Interviewer: The target is SirA, the sporulation inhibitor of replication protein from Aquibacillus: MQKYTIFWVEEEFCYHYYYKSEILYRFFKEYMEQTSRRDLFSQFIYITRVLPYSKLLNHVQMCHKNELKLHMSGKKINIQKDGQYMELHLHKRYMTIYCQSVQVADALLFQPLKVFHPSFFIIENGSFNAGWITPMKKEVLL

The starting minibinder is: DDDERKIFPVEVVDDEGETVELLARGTPRRFRRALPKIVRLLRRLLRGELTREEVHEEIQRLDPRIEVFLDESPAERARRRR

Predicted starting complex, target first:
């Protein structure tokens, strides 16, 4: 099982840090590791958005033509389609996912999220892999 | 307009070319009022007299309606590169 954490970053910070994503990676890692630091929490609230789970999950279902099997238990959602499985743990401003592979997570969740909004930021837990959900080269300064 | 909250980047450079950047959000009036102290705090951060946490706390004390995102200091950058 592979674990990812997904943040929804405010658009202006996505713009400012698009080509400097390592700054956001270090910040989010610092935040997750030092939960008692009020300054990190304040900055986290400043640069992220509350996840609109009702709207988001409806969007994901529509991308899959309502073929996903969703089972919600408290703050957990199990997603299944065609033998593929993943589990979401819901937090107010981020979600943690557990998946069979990145290919499964991409098909079931990341592609729908990419359509929903370009400013999601994904961290692979236990590694240095991180990046924007839309890894294309943007010409925002041109 | 003057009541609309905006993002104001603040960058301070020392004599040796080391920099620190802060992104502040607030109204233009609140930002203009806070800017002199923000600059002084960032200079102290560059000199190693304050930590990022201490700078954040001082800005919150000055005006809690100014939100900031403060980049890594030169000291923190140097430690990371080792």
């Amino acid at each position: 099982m592979q674990k990812y954490t997904i943040f929804w970053v405010e658009e202006e910070f996505c713009y400012h840090y698009y080509y400097k994503s390592e700054i956001l990676y270090r910040f989010f890692k610092e935040y997750m590791e030092q939960t008692s630091r009020r300054d990190l929490f304040s900055q986290f609230i400043y640069i992220t958005r509350v996840l609109p789970y009702s709207k988001l999950l409806n969007h994901v279902q529509m991308c899959h033509k309502n073929e996903l099997k969703l089972h919600m238990s408290g703050k957990k959602i199990n997603i299944q389609k065609d033998g593929q499985y993943m589990e979401l743990h819901l937090h107010k401003r981020y979600m943690t996912i557990y998946c069979q592979s990145v290919q499964v997570a991409d098909a079931l969740l990341f592609q729908p999220l990419k359509v929903f909004h370009p400013s999601f930021f994904i961290i692979e837990n236990g590694s240095f892999n991180a990046g924007w959900i839309t890894p294309m080269k943007k010409e925002v300064l041109l | 307009d003057d009541d609309e909250r905006k993002i104001f980047p603040v960058e301070v450079v020392d004599d040796e070319g080391e920099t620190v950047e802060l992104l502040a959000r607030g109204t233009p009036r609140r930002f203009r009022r806070a800017l002199p102290k923000i600059v002084r705090l960032l200079r102290r951060l560059l000199r190693g007299e304050l930590t990022r946490e201490e700078v954040h706390e001082e800005i919150q004390r000055l005006d809690p309606r100014i939100e900031v995102f403060l980049d890594e200091s030169p000291a923190e950058r140097a430690r990371r590169r080792r």

All structures and binding outcomes here are computed predictions, not experimental measurements.

Does R25W in the binder raise, lower or preserve binding?

Designer: It lowers predicted binding sharply. In the parent, R25 on strand 2 lies against the target's Y46 and makes a backbone hydrogen bond to it. With tryptophan, no reliable complex emerges, perhaps because a rigid ring cannot stand in for a flexible, charged chain.

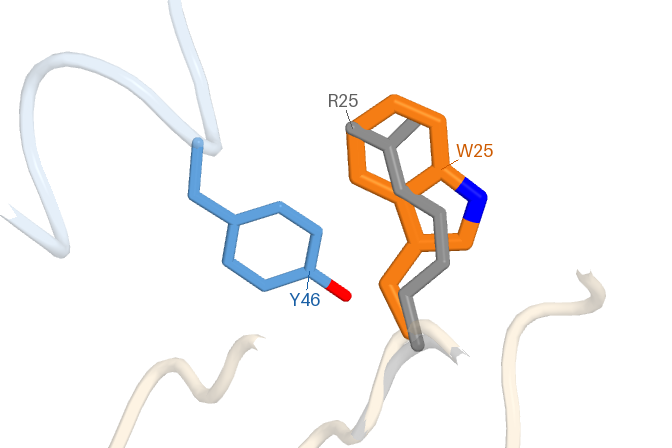
R25W overlaid on the parent's pose near target Y46, with the old side chain gray, the new one orange and the target's residues blue. Only one of the repeated predictions is pictured each time, with dashes for its possible hydrogen bonds; a bond that most other predictions lack is treated as absent in the text.

Interviewer: Would R52N with F69K help or hurt the interaction?

Designer: Hurt, badly enough that the prediction cannot place the binder. R52 on helix 2 forms a salt bridge with target E30, while F69 on strand 3 nestles among target Y17, I23, F27, Y46 and I47. Burying lysine there is probably costly, though the two effects cannot be separated.

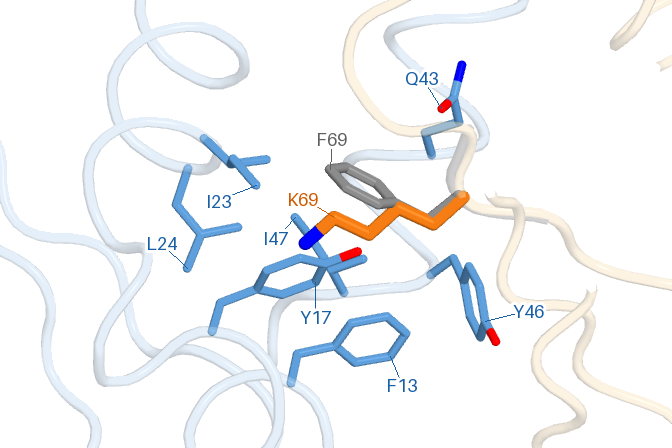
F69K on the parent's pose, amid target residues including Y17, I23, Y46 and I47.

Interviewer: What do R25E and R80K do to the strength of the complex?

Designer: They greatly weaken the modelled complex, leaving its arrangement uncertain. R80K keeps a positive charge on helix 3, which sits near target R26 in the parent. R25E reverses a charge beside target Y46, making it the likelier cause.

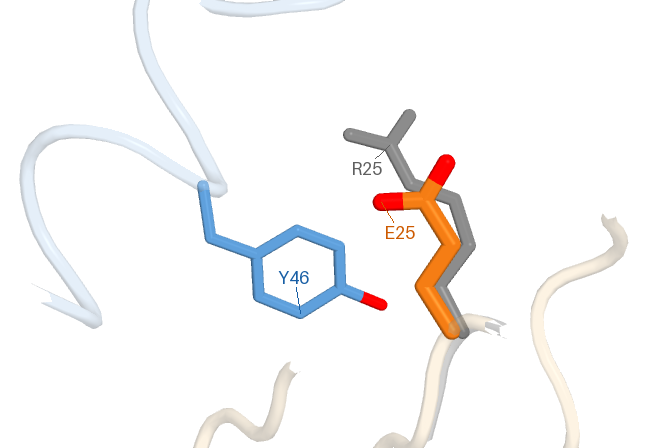
R25E on the parent's pose, beside target Y46.

Interviewer: Do I59L and E67R leave affinity intact?

Designer: No, predicted affinity drops steeply, with no dependable binding mode. I59 on helix 2 has no lasting target contact, whereas E67 on strand 3 rests on target Y46. Either altered packing within the binder or the charge reversal could be responsible.

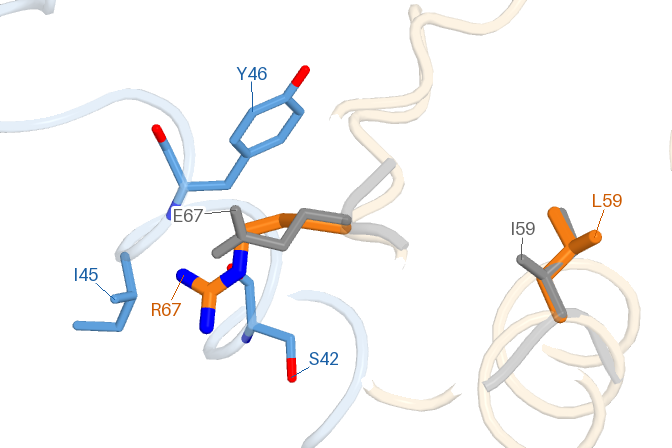
E67R and I59L on the parent's pose, with target S42, I45 and Y46.

Interviewer: Does H56E raise, lower or preserve binding?

Designer: It roughly preserves predicted binding. H56 on helix 2 touches target D39 and Q43. Glutamate keeps only D39, while the binder's F69 picks up Q43. The position seems tolerant, but the parent stays unchanged.

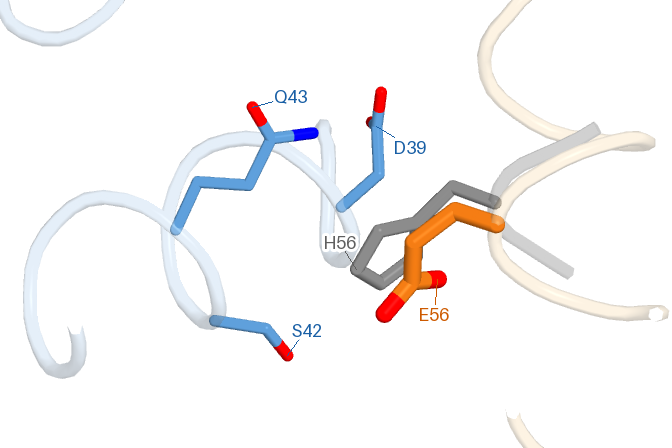
H56E with target D39, S42 and Q43.

Interviewer: Would R25L with V68A help or hurt?

Designer: Hurt, according to the prediction, which finds no convincing placement. Leucine removes the charge beside target Y46. V68 on strand 3 only grazes target Q43 and Y46, so trimming it may matter more to the binder's own fold.

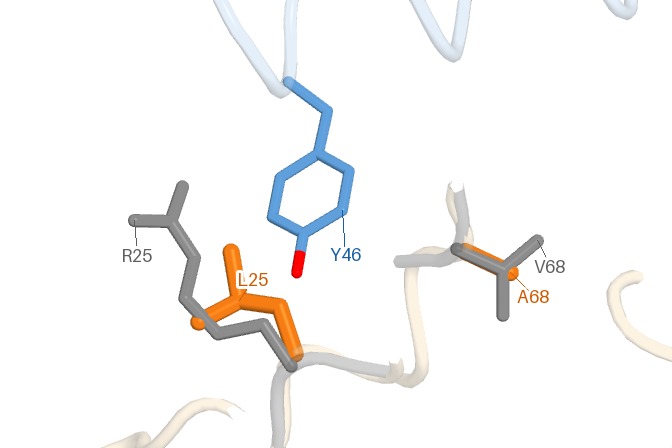
R25L and V68A on the parent's pose, near target Y46.

Interviewer: What do R25I and L70Y do to the complex?

Designer: They are predicted to weaken it severely, and its geometry becomes unclear. Both parent residues make backbone hydrogen bonds, R25 to target Y46 and the loop residue L70 to target Q43. Differently shaped side chains might pull those backbones out of line.

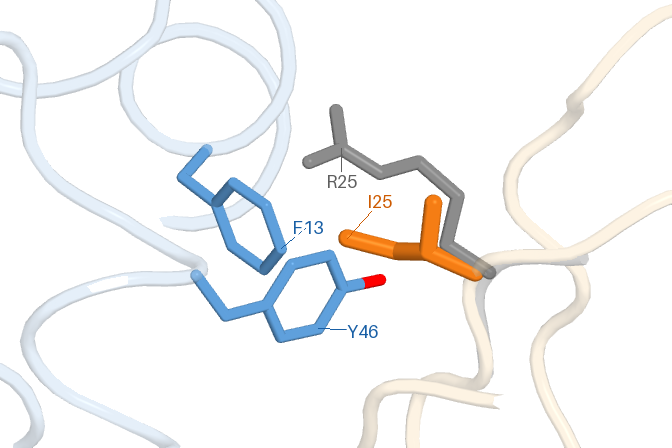
R25I on the parent's pose, with target F13 and Y46.

Interviewer: Does H56W leave affinity intact?

Designer: Predicted affinity actually increases. Where histidine meets target D39 and Q43, tryptophan lies across R38, D39 and S42. Its broader ring plausibly covers more of that target helix, which glutamate could not do. This design becomes the parent.

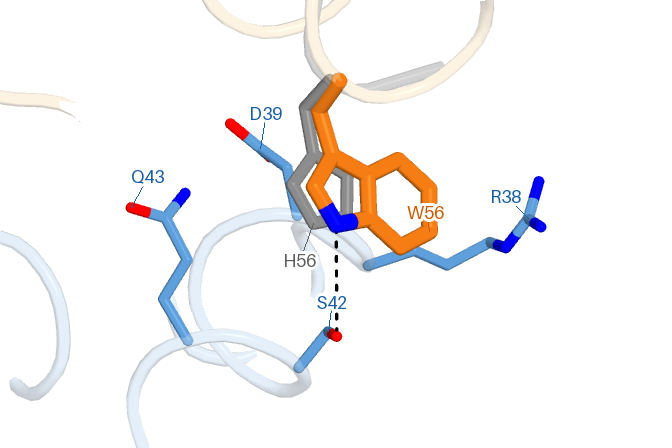
H56W with target R38, D39, S42 and Q43.

Interviewer: Do L23S and E53I raise, lower or preserve binding?

Designer: They lower it greatly in the prediction, and the binder has no settled position. L23 on strand 2 sits against target F13, H16 and Y17, a ring-rich patch that small, polar serine should cover poorly. E53 on helix 2 pairs with target R37, a salt bridge isoleucine cannot make. Either loss could matter.

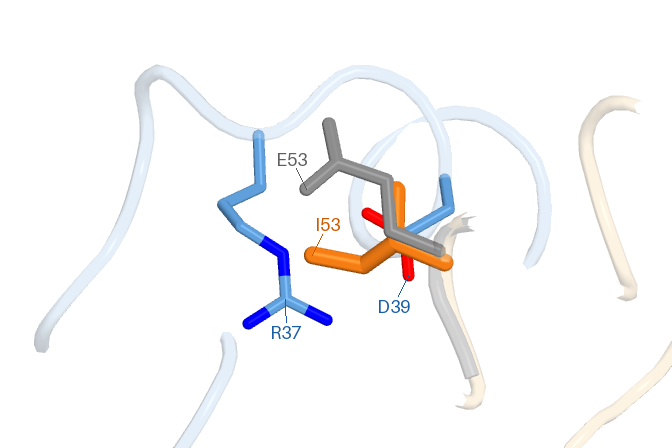
E53I on the parent's pose, near target R37 and D39.

Interviewer: Would L23I with E67Q help or hurt?

Designer: Neither, really, as modelled. Isoleucine still covers target F13, H16 and Y17, and glutamine still meets Y46. The binder's I7 trades target F13 for Y46, while its R25 loses the hydrogen bond to Y46 and its D71 a salt bridge to target R26. The preserved packing may explain the tolerance. The parent is retained.

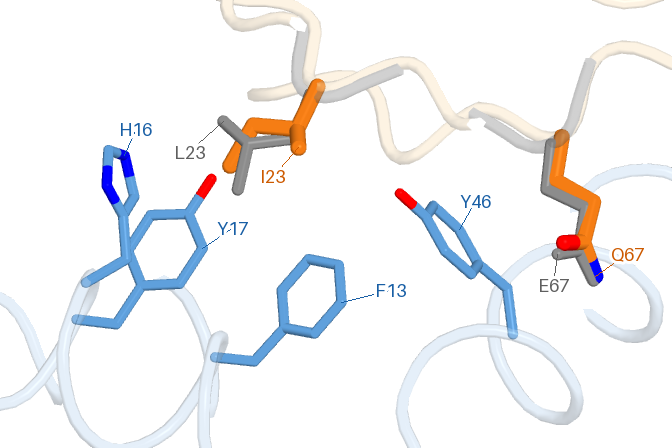
L23I and E67Q with target F13, H16, Y17 and Y46.

Interviewer: What do R25A and E53L do to the strength of the complex?

Designer: They weaken the computed complex considerably. Alanine still touches target Y46 but lacks the backbone hydrogen bond. Leucine escapes the like charge of target D39 but gives up the salt bridge to R37. Those lost polar interactions seem to outweigh any relief from repulsion.

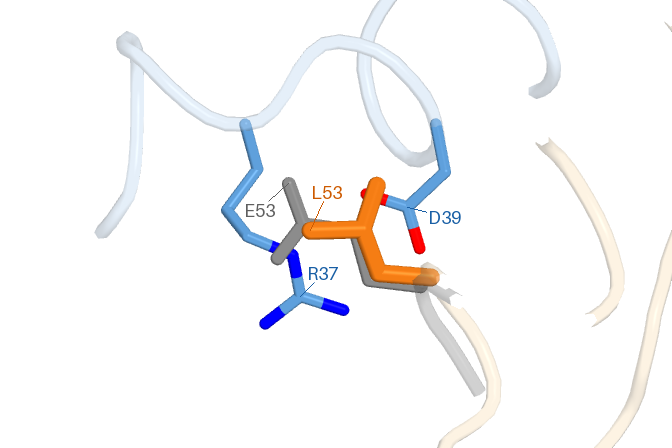
E53L with target R37 and D39.

Interviewer: Do E21L and E76S leave affinity intact?

Designer: No, expected affinity drops. E21 on strand 2 hydrogen-bonds to target H16, whereas leucine merely brushes Y17. E76S on helix 3 removes a negative charge near target E30, but apparently that does not compensate. The binder's D71 and E72 also lose salt bridges to target R26, and its F69 exchanges target I23 for Q43.

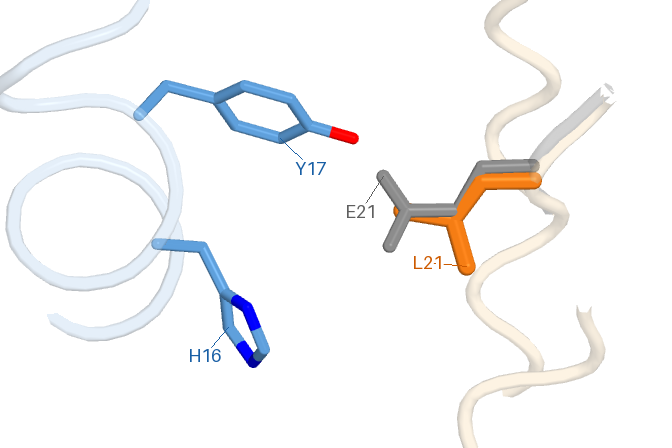
E21L with target H16 and Y17.

Interviewer: Do L23I and A24P raise, lower or preserve binding?

Designer: They raise predicted binding greatly, and both carry forward. The binder's I23 keeps the patch of target F13, H16 and Y17 and adds a backbone hydrogen bond to Y46. Next door, A24 hardly reaches Y46, but proline bonds to it through the backbone. The binder's R5 also gains a salt bridge to target E10, and its E21 a hydrogen bond to target Y17. Proline may hold strand 2 in a favorable shape. L23I changes little when paired with E67Q, which points to proline or the combination.

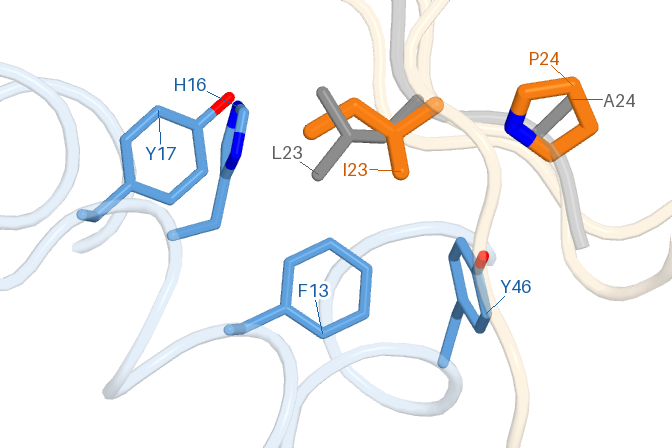
L23I and A24P with target F13, H16, Y17 and Y46.

Interviewer: Would P9A help or hurt?

Designer: Hurt, and by a wide predicted margin. This loop proline leans on target H16, while alanine makes no consistent contact. The binder's R5 also loses target E10, and its F69 loses target Q43. Proline probably supplies both packing and loop shape, and it stays.

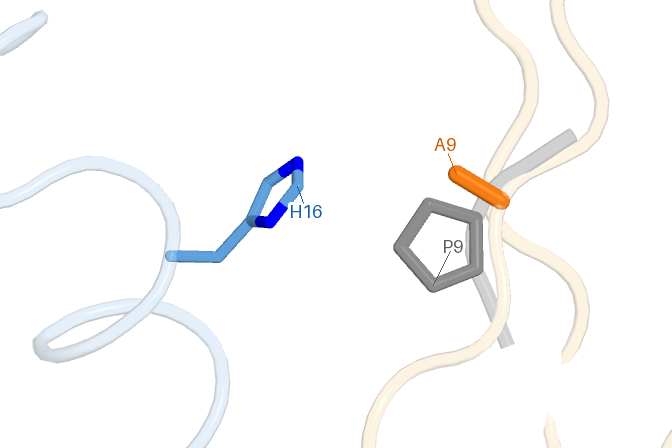
P9A beside target H16.

Interviewer: What does F69Y do to the complex?

Designer: It weakens it in the prediction. Both rings contact target F13, Y17, F27, Q43, Y46 and I47, so the contacts do not explain the decline. The added hydroxyl may be unwelcome in a mostly nonpolar pocket.

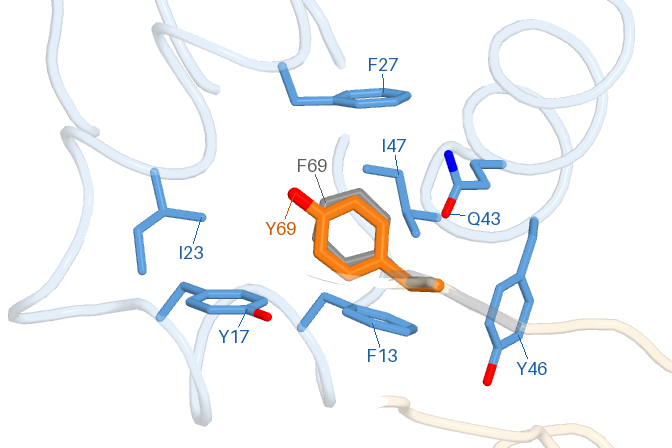
F69Y amid target residues including F13, Y17, F27, Y46 and I47.

Interviewer: Do R65E and D71P leave affinity intact?

Designer: Computed affinity actually increases, and both are kept. Both lie in loops: position 65 has no persistent target contact either way, and proline touches target I23 as aspartate does. Elsewhere, the binder's R25 and R77 gain salt bridges to target E12 and E22, respectively, and its F69 reaches target L24. Its R5, I7 and E21 lose their respective contacts with target E10, F13 and Y17. A stiffer loop or shifted charge might reseat the binder, but neither substitution can take sole credit.

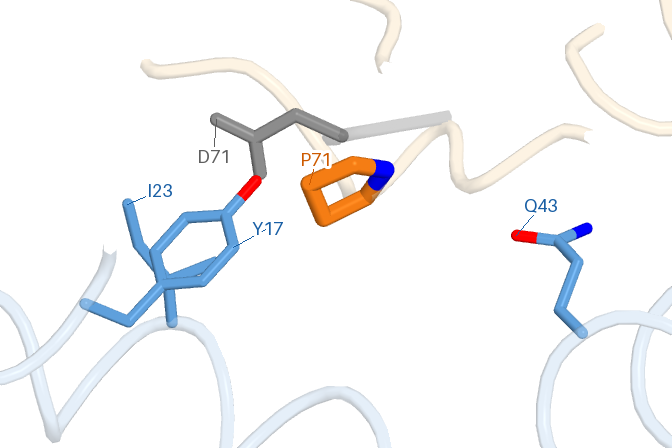
D71P with target Y17, I23 and Q43.

Interviewer: Which design is best overall?

Designer: The one carrying L23I, A24P, H56W, R65E and D71P, predicted to bind far better than the start, with a confidently modelled interface: DDDERKIFPVEVVDDEGETVELIPRGTPRRFRRALPKIVRLLRRLLRGELTREEVWEEIQRLDPEIEVFLPESPAERARRRR

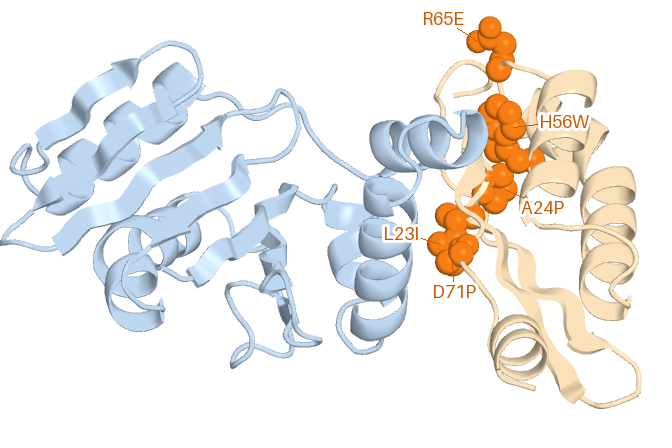
The whole final complex, with the target pale blue, the binder pale orange and the side chains that differ from the start as orange spheres.

Interviewer: What does this target want from a binder?

Designer: The predictions favor nonpolar anchors: phenylalanine at binder position 69 in the target's aromatic pocket, isoleucine or leucine at 23 against target F13, H16 and Y17, and tryptophan at 56 across target R38, D39 and S42. Backbone hydrogen bonds tie binder positions 23 and 25 to target Y46, and 70 to target Q43. Proline is favored at 9 and, alongside partner substitutions, at 24 and 71.

Around those anchors, they favor keeping the binder's R25, R52, E53 and E21 opposite target E12, E30, R37 and H16, respectively. Every design replacing R25 fares worse, although only tryptophan is tried alone, and the evidence for the other three comes entirely from paired substitutions. The predictions argue against putting a charge or hydroxyl at 69, shrinking 9 or 23, and trading those charged partners for greasy side chains.